# Mutating a minibinder against a CHAT domain-containing protein

The target was a CHAT domain-containing protein from Flavobacteriaceae.

Target sequence: MTQQQLNSKKYIIDYLTNEERADTIISSAIQSLIQLQNSEYFPCNNPRDIGAALDSIIEDDVIIHFLAHGGNFGIARVTDQYYVQIIHWELLLKSFERIQSQCNSLSINLMAVCNSHLITEYKSKPYDMIWTTSSNTNSIESSLRIYSERNFAMIISLFDNSERFHQTIGQR

Starting binder sequence: METLKELVDEIGEKLEKYKEPDWVVLNLRIIAKELAKKVENVEKYTEEELKEYRNMMDSITEEGLDEFKKKQ

Folding the sequences together gives this model.
């Protein structure tokens, strides 16, 4: 882990339901992220909350952690087995472009978001680093278990040994 | 179907008429464009993909109406 990553502001964007946030395993994972150095937690309940959280980013060195469900189109919340309040991958990329234009370093963590590797299939790569998964069947609970058992530095080190998790270098 | 396609096209046109679209309206525009492309090929998709398209339709219907109401 670089000194820049240790000192970066961590924005924790939680796009889960209140029922999910109350789950013991998910709550433990959220707490592990909140305890990262220089972090701020944003519980978001709709697309407008996500937009506002992303608009609030002003730091020079930023890591954004997303806690959300993921489908083929983007991130979403799940209610009664339905994806709701979908935010498309293209809109997330536009927001990352804006944020990257005003910061020195932008890293994006989508490891907890199923199907998030799809965001890297777009030509635009407005981030310095992004972590994604190709998993399409895991529950959000299973995806978040890694955070509750390991710190973020250990999680990053697993990328070289996992076929499910991907690290992609973007473009400035 | 013509009815589904007509609904998606109508929603998309209403979303494009916003003069100062915010982040939410931009999201809905993108979703509506993708739905319009896919509705012409519905027989080619799996049950799981059709469920996702239904969820996208429900999202733009609910959120589009809410956003349109706020902008009136």
């Amino acid at each position: 882990m670089t000194q820049q990553q240790l000192n970066s502001k961590k924005y924790i964007i939680d796009y889960l339901t209140n029922e999910e946030r109350a789950d013991t395993i998910i709550s433990s994972a959220i707490q592990s992220l909140i305890q990262l150095q220089n972090s701020e937690y944003f519980p978001c309940n709709n697309p407008r909350d996500i937009g506002a959280a992303l608009d609030s980013i002003i730091e020079d060195d930023v890591i954004i952690h997303f806690l959300a469900h993921g489908g083929n189109f983007g991130i979403a919340r799940v209610t009664d087995q339905y994806y709701v309040q979908i935010i498309h991958w293209e809109l997330l990329l536009k927001s990352f472009e804006r944020i990257q234009s005003q910061c020195n370093s932008l890293s994006i963590n989508l490891m907890a978001v199923c199907n998030s590797h799809l965001i890297t299939e777009y030509k635009s790569k407005p981030y310095d680093m992004i972590w994604t998964t190709s998993s399409n069947t895991n529950s959000i609970e299973s995806s978040l278990r890694i955070y509750s058992e390991r710190n973020f530095a250990m999680i990053i080190s697993l990328f070289d040994n996992s076929e499910r998790f991907h690290q992609t270098i973007g473009q400035r | 179907m013509e009815t589904l396609k007509e609904l998606v096209d109508e929603i998309g046109e209403k979303l494009e008429k916003y003069k100062e679209p915010d982040w939410v309206v931009l999201n809905l525009r993108i979703i509506a464009k993708e739905l319009a492309k896919k509705v012409e090929n519905v027989e080619k998709y799996t049950e799981e993909e059709l469920k996702e398209y239904r969820n996208m339709m429900d999202s733009i219907t609910e959120e589009g109406l809410d956003e349109f109401k706020k902008k009136q």

All structures and binding effects described here were computed, not measured.

## 1. K51R and M56E

Engineered into the starting binder, K51R and M56E were predicted to loosen binding greatly. Both sat on helix 3, where K51 had rested against target Y82 and M56 against target F73 and I86. The variant could not be placed reliably. Arginine kept the positive charge, so burying glutamate against hydrophobic residues seemed the likelier problem. The starting binder remained the working design.

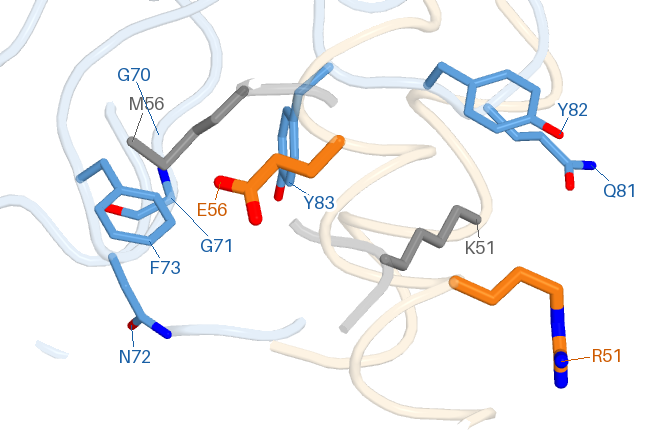
K51R and M56E overlaid on the earlier pose near target F73 and Y82, with old side chains gray, new ones orange and target residues blue. The close-ups each come from a single predicted structure, whose polar contacts are dashed; the discussion ignores those that don't recur across predictions.

## 2. N27K and I30K

Predicted affinity for N27K with I30K: severely compromised. On binder helix 2, N27 had hydrogen-bonded to the backbone of target I86 and H88, while I30 lay against target H88, E90 and L91. No convincing complex emerged. Lysine cannot reproduce an amide's paired donor and acceptor, and charge probably suited the surface around target L91 poorly.

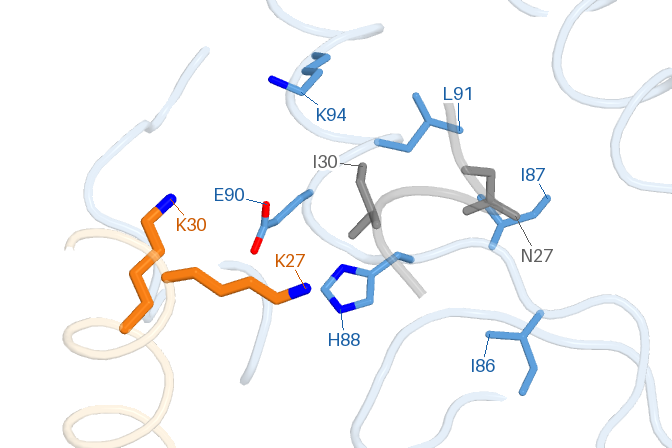
N27K and I30K overlaid on the earlier pose beside target I86, H88, E90 and L91.

## 3. Y53F and E67A

Y53F and E67A gave what was likely a poorer binder than the working design, with an uncertain binding mode. Binder Y53 had only grazed target F73, whereas E67 had formed a salt bridge with target R48. Losing that charge pair may have mattered more than losing the tyrosine hydroxyl.

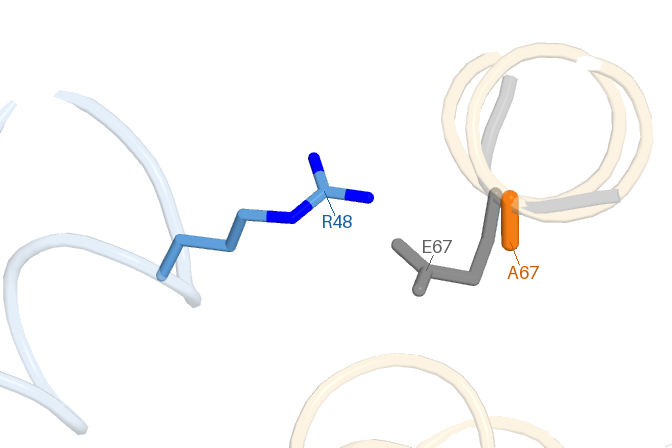
E67A and target R48.

## 4. E52R and K70Y

E52R and K70Y were evaluated next, and the result was modelled as a looser binder. Tyrosine removed a positive charge near target R48, which might have helped, but arginine replaced a glutamate that had hydrogen-bonded to target N72. Without a dependable pose, the cause stayed unclear.

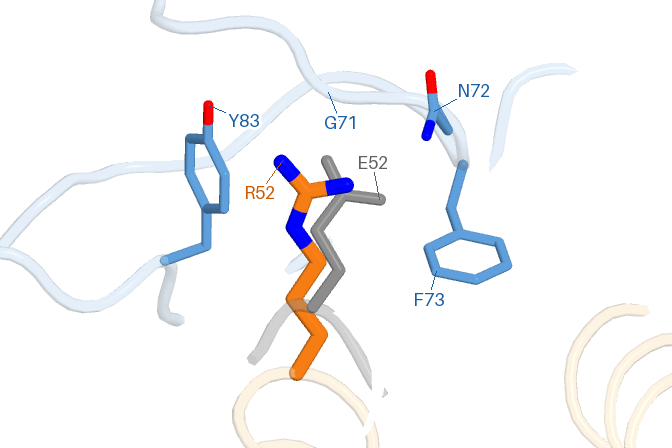
E52R overlaid on the earlier pose near target N72 and F73.

## 5. E49Q and E52A

With E49Q and E52A, the binder was expected to bind much less tightly, and its placement was unresolved. Binder E49 had made no lasting target contact. Alanine at 52 could not keep the side-chain hydrogen bond to target N72, again suggesting that glutamate was useful beside this loop.

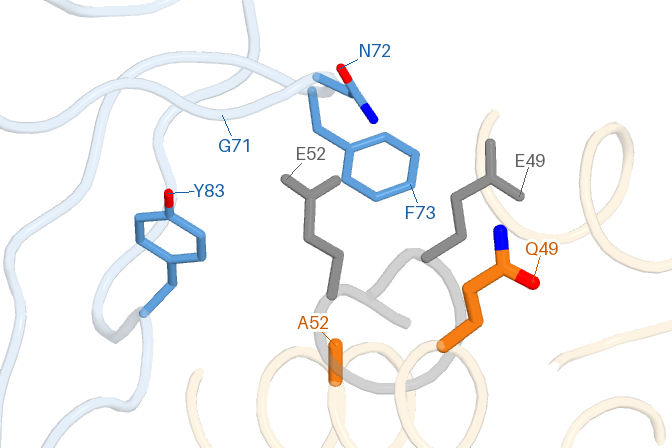
E49Q and E52A overlaid on the earlier pose, with target N72 and F73.

## 6. I31Y and M56L

Introducing I31Y and M56L sharply weakened predicted binding and left no trustworthy pose. Binder I31 had leaned on target I86 and H88, and M56 had also touched target I86. Tyrosine added bulk, while leucine traded a flexible chain for a branched one. Either could have spoiled the fit despite supplying hydrophobic surface.

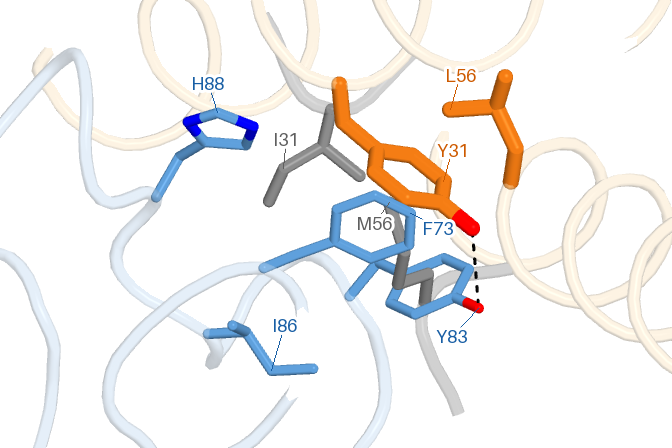
I31Y and M56L with target F73, I86 and H88.

## 7. W23F and E63P

Predicted affinity for W23F with E63P: essentially unaltered. On binder helix 2, W23 had nestled among target P47, I50, G51, I87 and L91 and hydrogen-bonded to target S95. Phenylalanine lost that bond but kept the packing and also reached target L54.

Proline, which tends to disrupt helices, gave up E63's contacts with target P47 and Q85. Binder E34 also lost its hydrogen bond to target H88. Gains and losses may have cancelled, and neither mutation was kept.

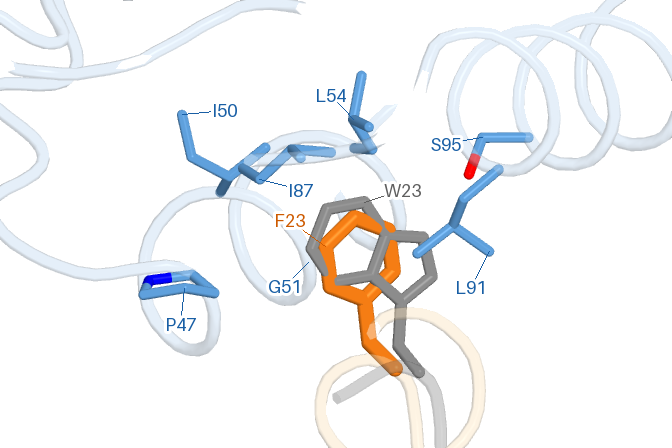
W23F among target P47, I50, L54, I87, L91 and S95.

## 8. N27S and I30Q

N27S and I30Q made for a probably far poorer binder, with no settled position on the target. Serine was perhaps too short to bridge the backbone of target I86 and H88 as asparagine had. Glutamine also put a polar group where isoleucine had covered target L91.

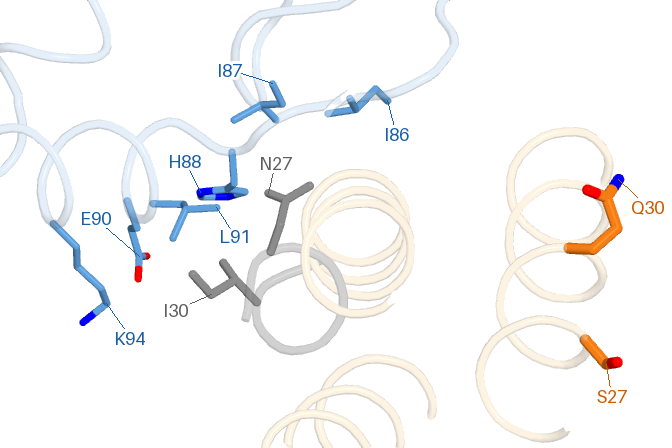
N27S and I30Q overlaid on the earlier pose beside target I86, H88 and L91.

## 9. V24L and E34R

The design carrying V24L and E34R was computed to be a much looser binder and could not be docked with confidence. On binder helix 2, V24 had fitted against target P47 and R48, where leucine might have been too large. E34 had touched target F73 and hydrogen-bonded to target H88, a bond that arginine's length and opposite charge could have disrupted.

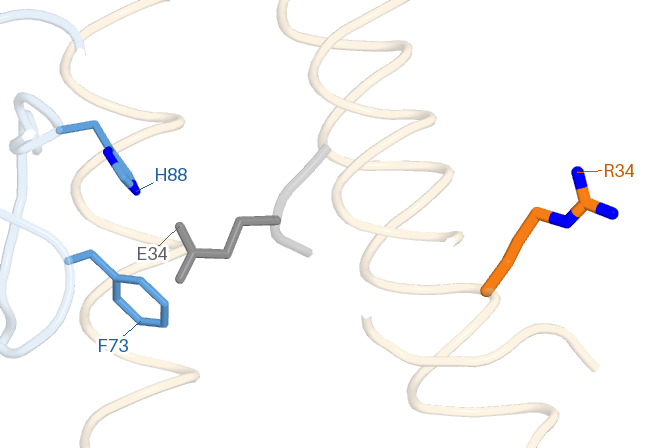
E34R overlaid on the earlier pose beside target F73 and H88.

## 10. L26F and E49Q

With L26F and E49Q, much weaker binding was expected, and no reliable pose was found. Binder L26 had only brushed target L91, and E49 had no stable partner, so the contacts did not explain the loss. E49Q had also appeared in design 5, leaving it uncertain that E52A accounted for that result.

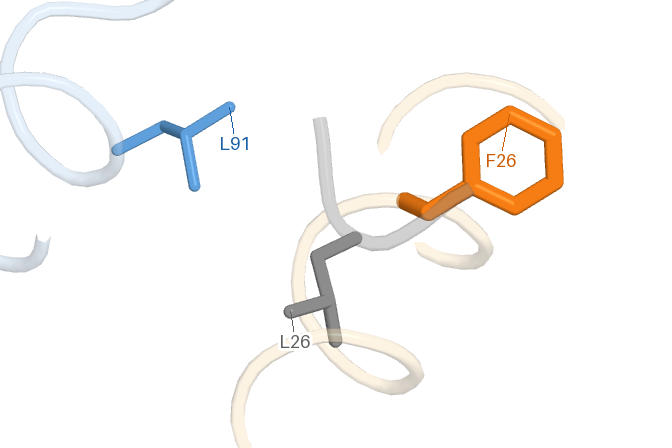
L26F overlaid on the earlier pose near target L91.

## 11. W23T and Y53I

Built into the working design, W23T and Y53I were predicted to loosen binding substantially, leaving the complex ill-defined. Small, polar threonine probably could not fill the hydrophobic pocket around target I50, I87 and L91. Binder Y53 had scarcely met the target, though the β-branched isoleucine might have disturbed helix 3.

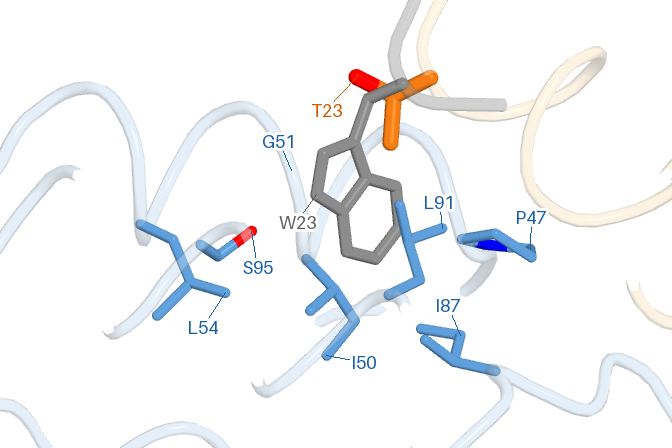
W23T with target P47, I50, L54, I87 and L91.

## 12. W23F and N55S

Predicted affinity for W23F with N55S: greatly improved. Binder F23 again gave up the bond to target S95 and extended its packing to target L54. On helix 3, S55 kept asparagine's contact with target Y82 and added a hydrogen bond to its backbone.

Elsewhere, binder L26 settled against target L91, and binder S59 touched target Y83 and bonded to the backbone of target V84, although E67's salt bridge to target R48 lapsed. The smaller side chains may have let both helices seat more closely. Neither mutation was tested alone, and the pair became part of the working design.

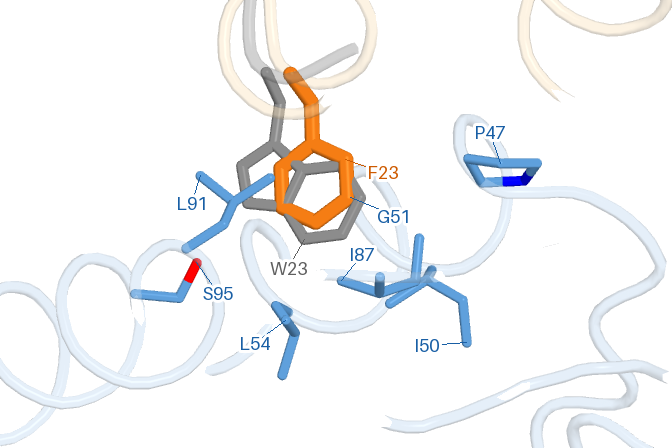
W23F with target I50, G51, L54, I87, L91 and S95.

## 13. D58N and S59Q

D58N and S59Q yielded what was likely a better binder than the working design. Binder D58 had lacked a steady contact, and N58 only skimmed target Y82. The longer Q59 exchanged serine's contacts with target Y83 and V84 for packing on target Q85 and I86 and a hydrogen bond to the I86 backbone. Its amide plausibly suited this exposed strand edge.

Binder E52 regained hydrogen bonds to target N72, while binder I31 and L35 lost packing on target F73, and I31 also left target H88. Both mutations were carried forward.

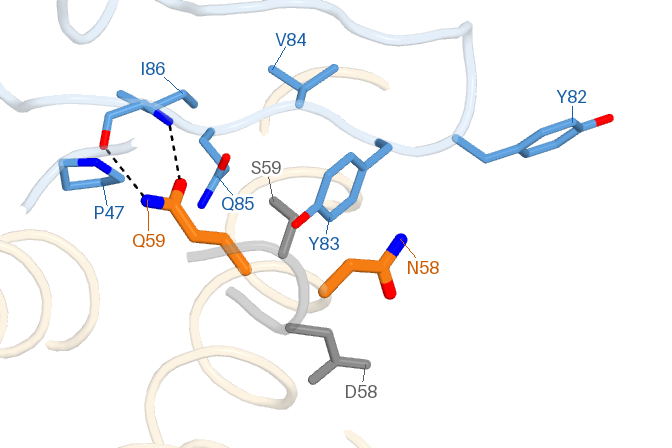
D58N and S59Q along target Y82, Y83, V84, Q85 and I86.

## 14. N27S and M56Y

When N27S and M56Y were evaluated, the modelled binder was far looser than the working design and had no clear pose. Serine again removed the amide that bonded to the backbone of target I86 and H88. Tyrosine's rigid ring may also have crowded target F73 and I86, where methionine had fitted.

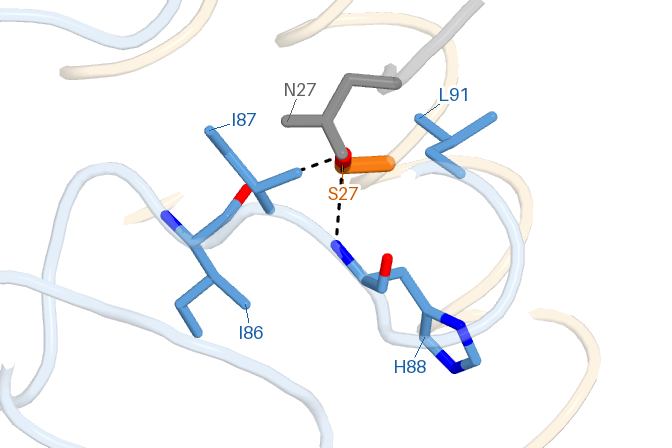
N27S beside target I86, I87, H88 and L91.

## 15. I30F and K71E

With I30F and K71E, the binder was expected to bind about as tightly. Binder F30 retained the contacts with target H88, E90 and L91 and reached target K94, suggesting room for a larger hydrophobic group. Position 71 stayed clear of the target with either charge. Binder E34 gained packing on target H88, and N58 bonded to the backbone of target Y82, but neither mutation was adopted.

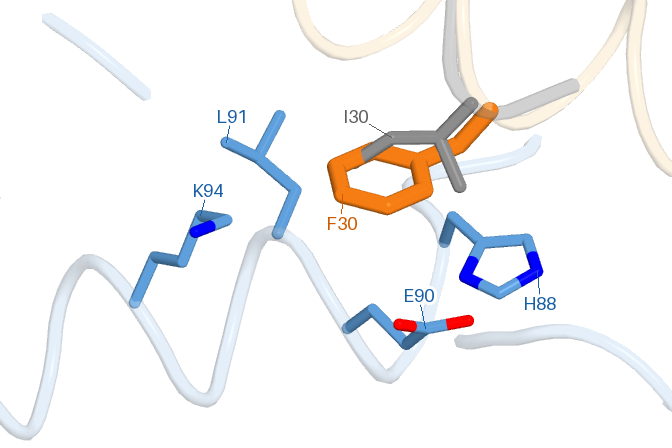
I30F against target H88, E90, L91 and K94.

## 16. N27W and K70D

Added to the working design, N27W and K70D were predicted to weaken binding drastically, with no credible pose. Aspartate at 70 might have complemented target R48. Any such benefit was probably overwhelmed by forcing tryptophan into the space where N27 had bonded to the target backbone and touched target I87 and L91.

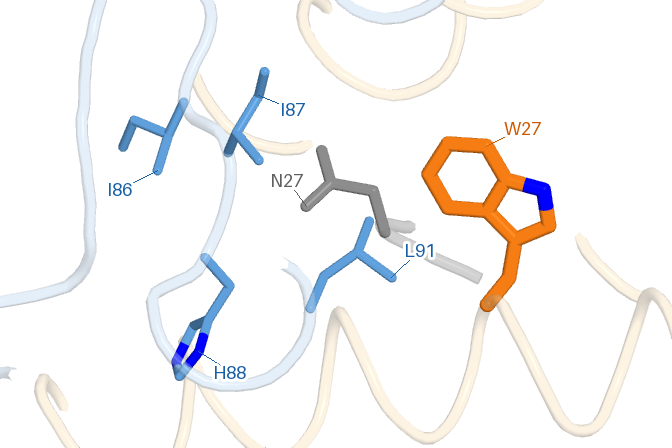
N27W overlaid on the earlier pose beside target I86, I87, H88 and L91.

## 17. E62I and E63I

Predicted affinity for E62I with E63I: compromised. Binder E62 had rested on target Y83, and E63 had touched target P47 and hydrogen-bonded to target Q85. I62 made no persistent contact, and I63 met only target Y83. The isoleucines apparently offered too little to replace the glutamates' reach and hydrogen bonding.

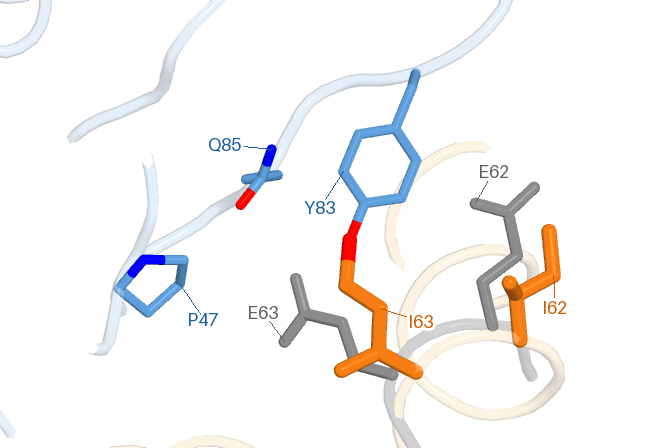
E62I and E63I with target P47, Y83 and Q85.

## 18. Q59D and E67I

Q59D and E67I produced a likely poorer binder than the working design. The shorter D59 hardly reached target Q85 and I86 and lost the backbone bond. I67 could not form the salt bridge to target R48, which E67 had recovered in the working design. Binder S55 gained a bond to the backbone of target Y83 but lost its packing on target V84, and binder E63 lost its bond to target Q85. The working design was retained.

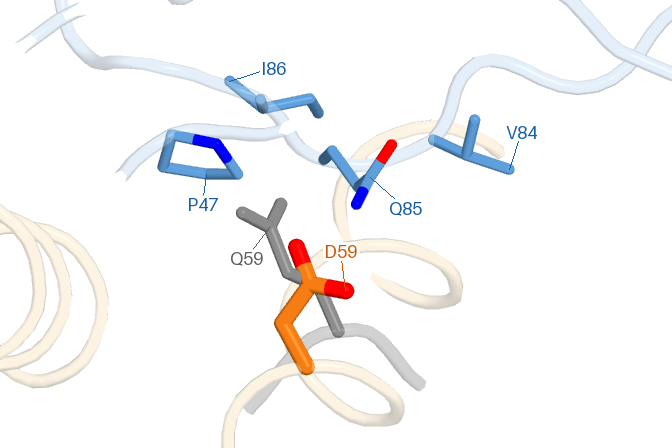
Q59D near target P47, V84, Q85 and I86.

## The best design

Design 13, carrying W23F, N55S, D58N and S59Q, was the best overall. It had a confidently modelled interface and was predicted to bind far better than the starting binder.

Final binder sequence: METLKELVDEIGEKLEKYKEPDFVVLNLRIIAKELAKKVENVEKYTEEELKEYRSMMNQITEEGLDEFKKKQ

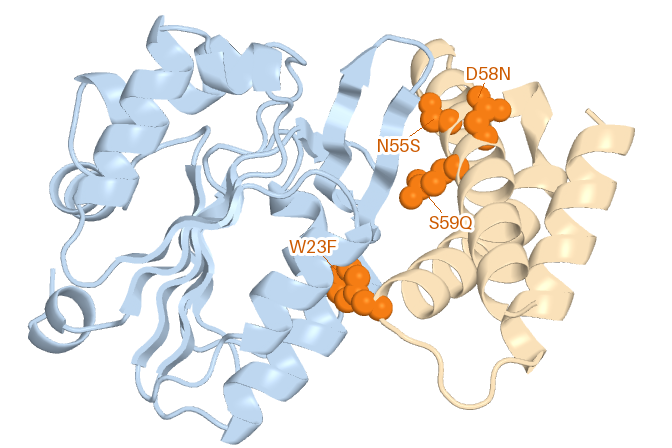
The final complex, with the target pale blue, the binder pale orange and side chains that differ from the start as orange spheres.

## What this target wants from a binder

Because the mutations came in pairs, these preferences remain inferences. On binder helix 2, the predictions favored an aromatic residue at 23, particularly phenylalanine, in the pocket lined by target I50, L54, I87 and L91. They favored asparagine at 27 to bond with the backbone of target I86 and H88, and every design replacing it fared far worse. Position 30 accepted isoleucine or phenylalanine over target L91, while V24, L26 and E34 supplied neighboring contacts.

On binder helix 3, they favored a small serine at 55 and glutamine at 59 along the target strand, with flexible methionine at 56 against target F73 and I86. Binder E52 and E63 supplied hydrogen bonds to target N72 and Q85, and binder D22 and E67 paired with target R48.

The predictions argued against a small polar residue at 23, lysine or glutamine at 30, and charge, branching or a bulky ring at 56. Replacing the interface glutamates never came with a predicted gain, and added hydrophobic surface was no dependable substitute for a close fit and well-placed hydrogen bonds.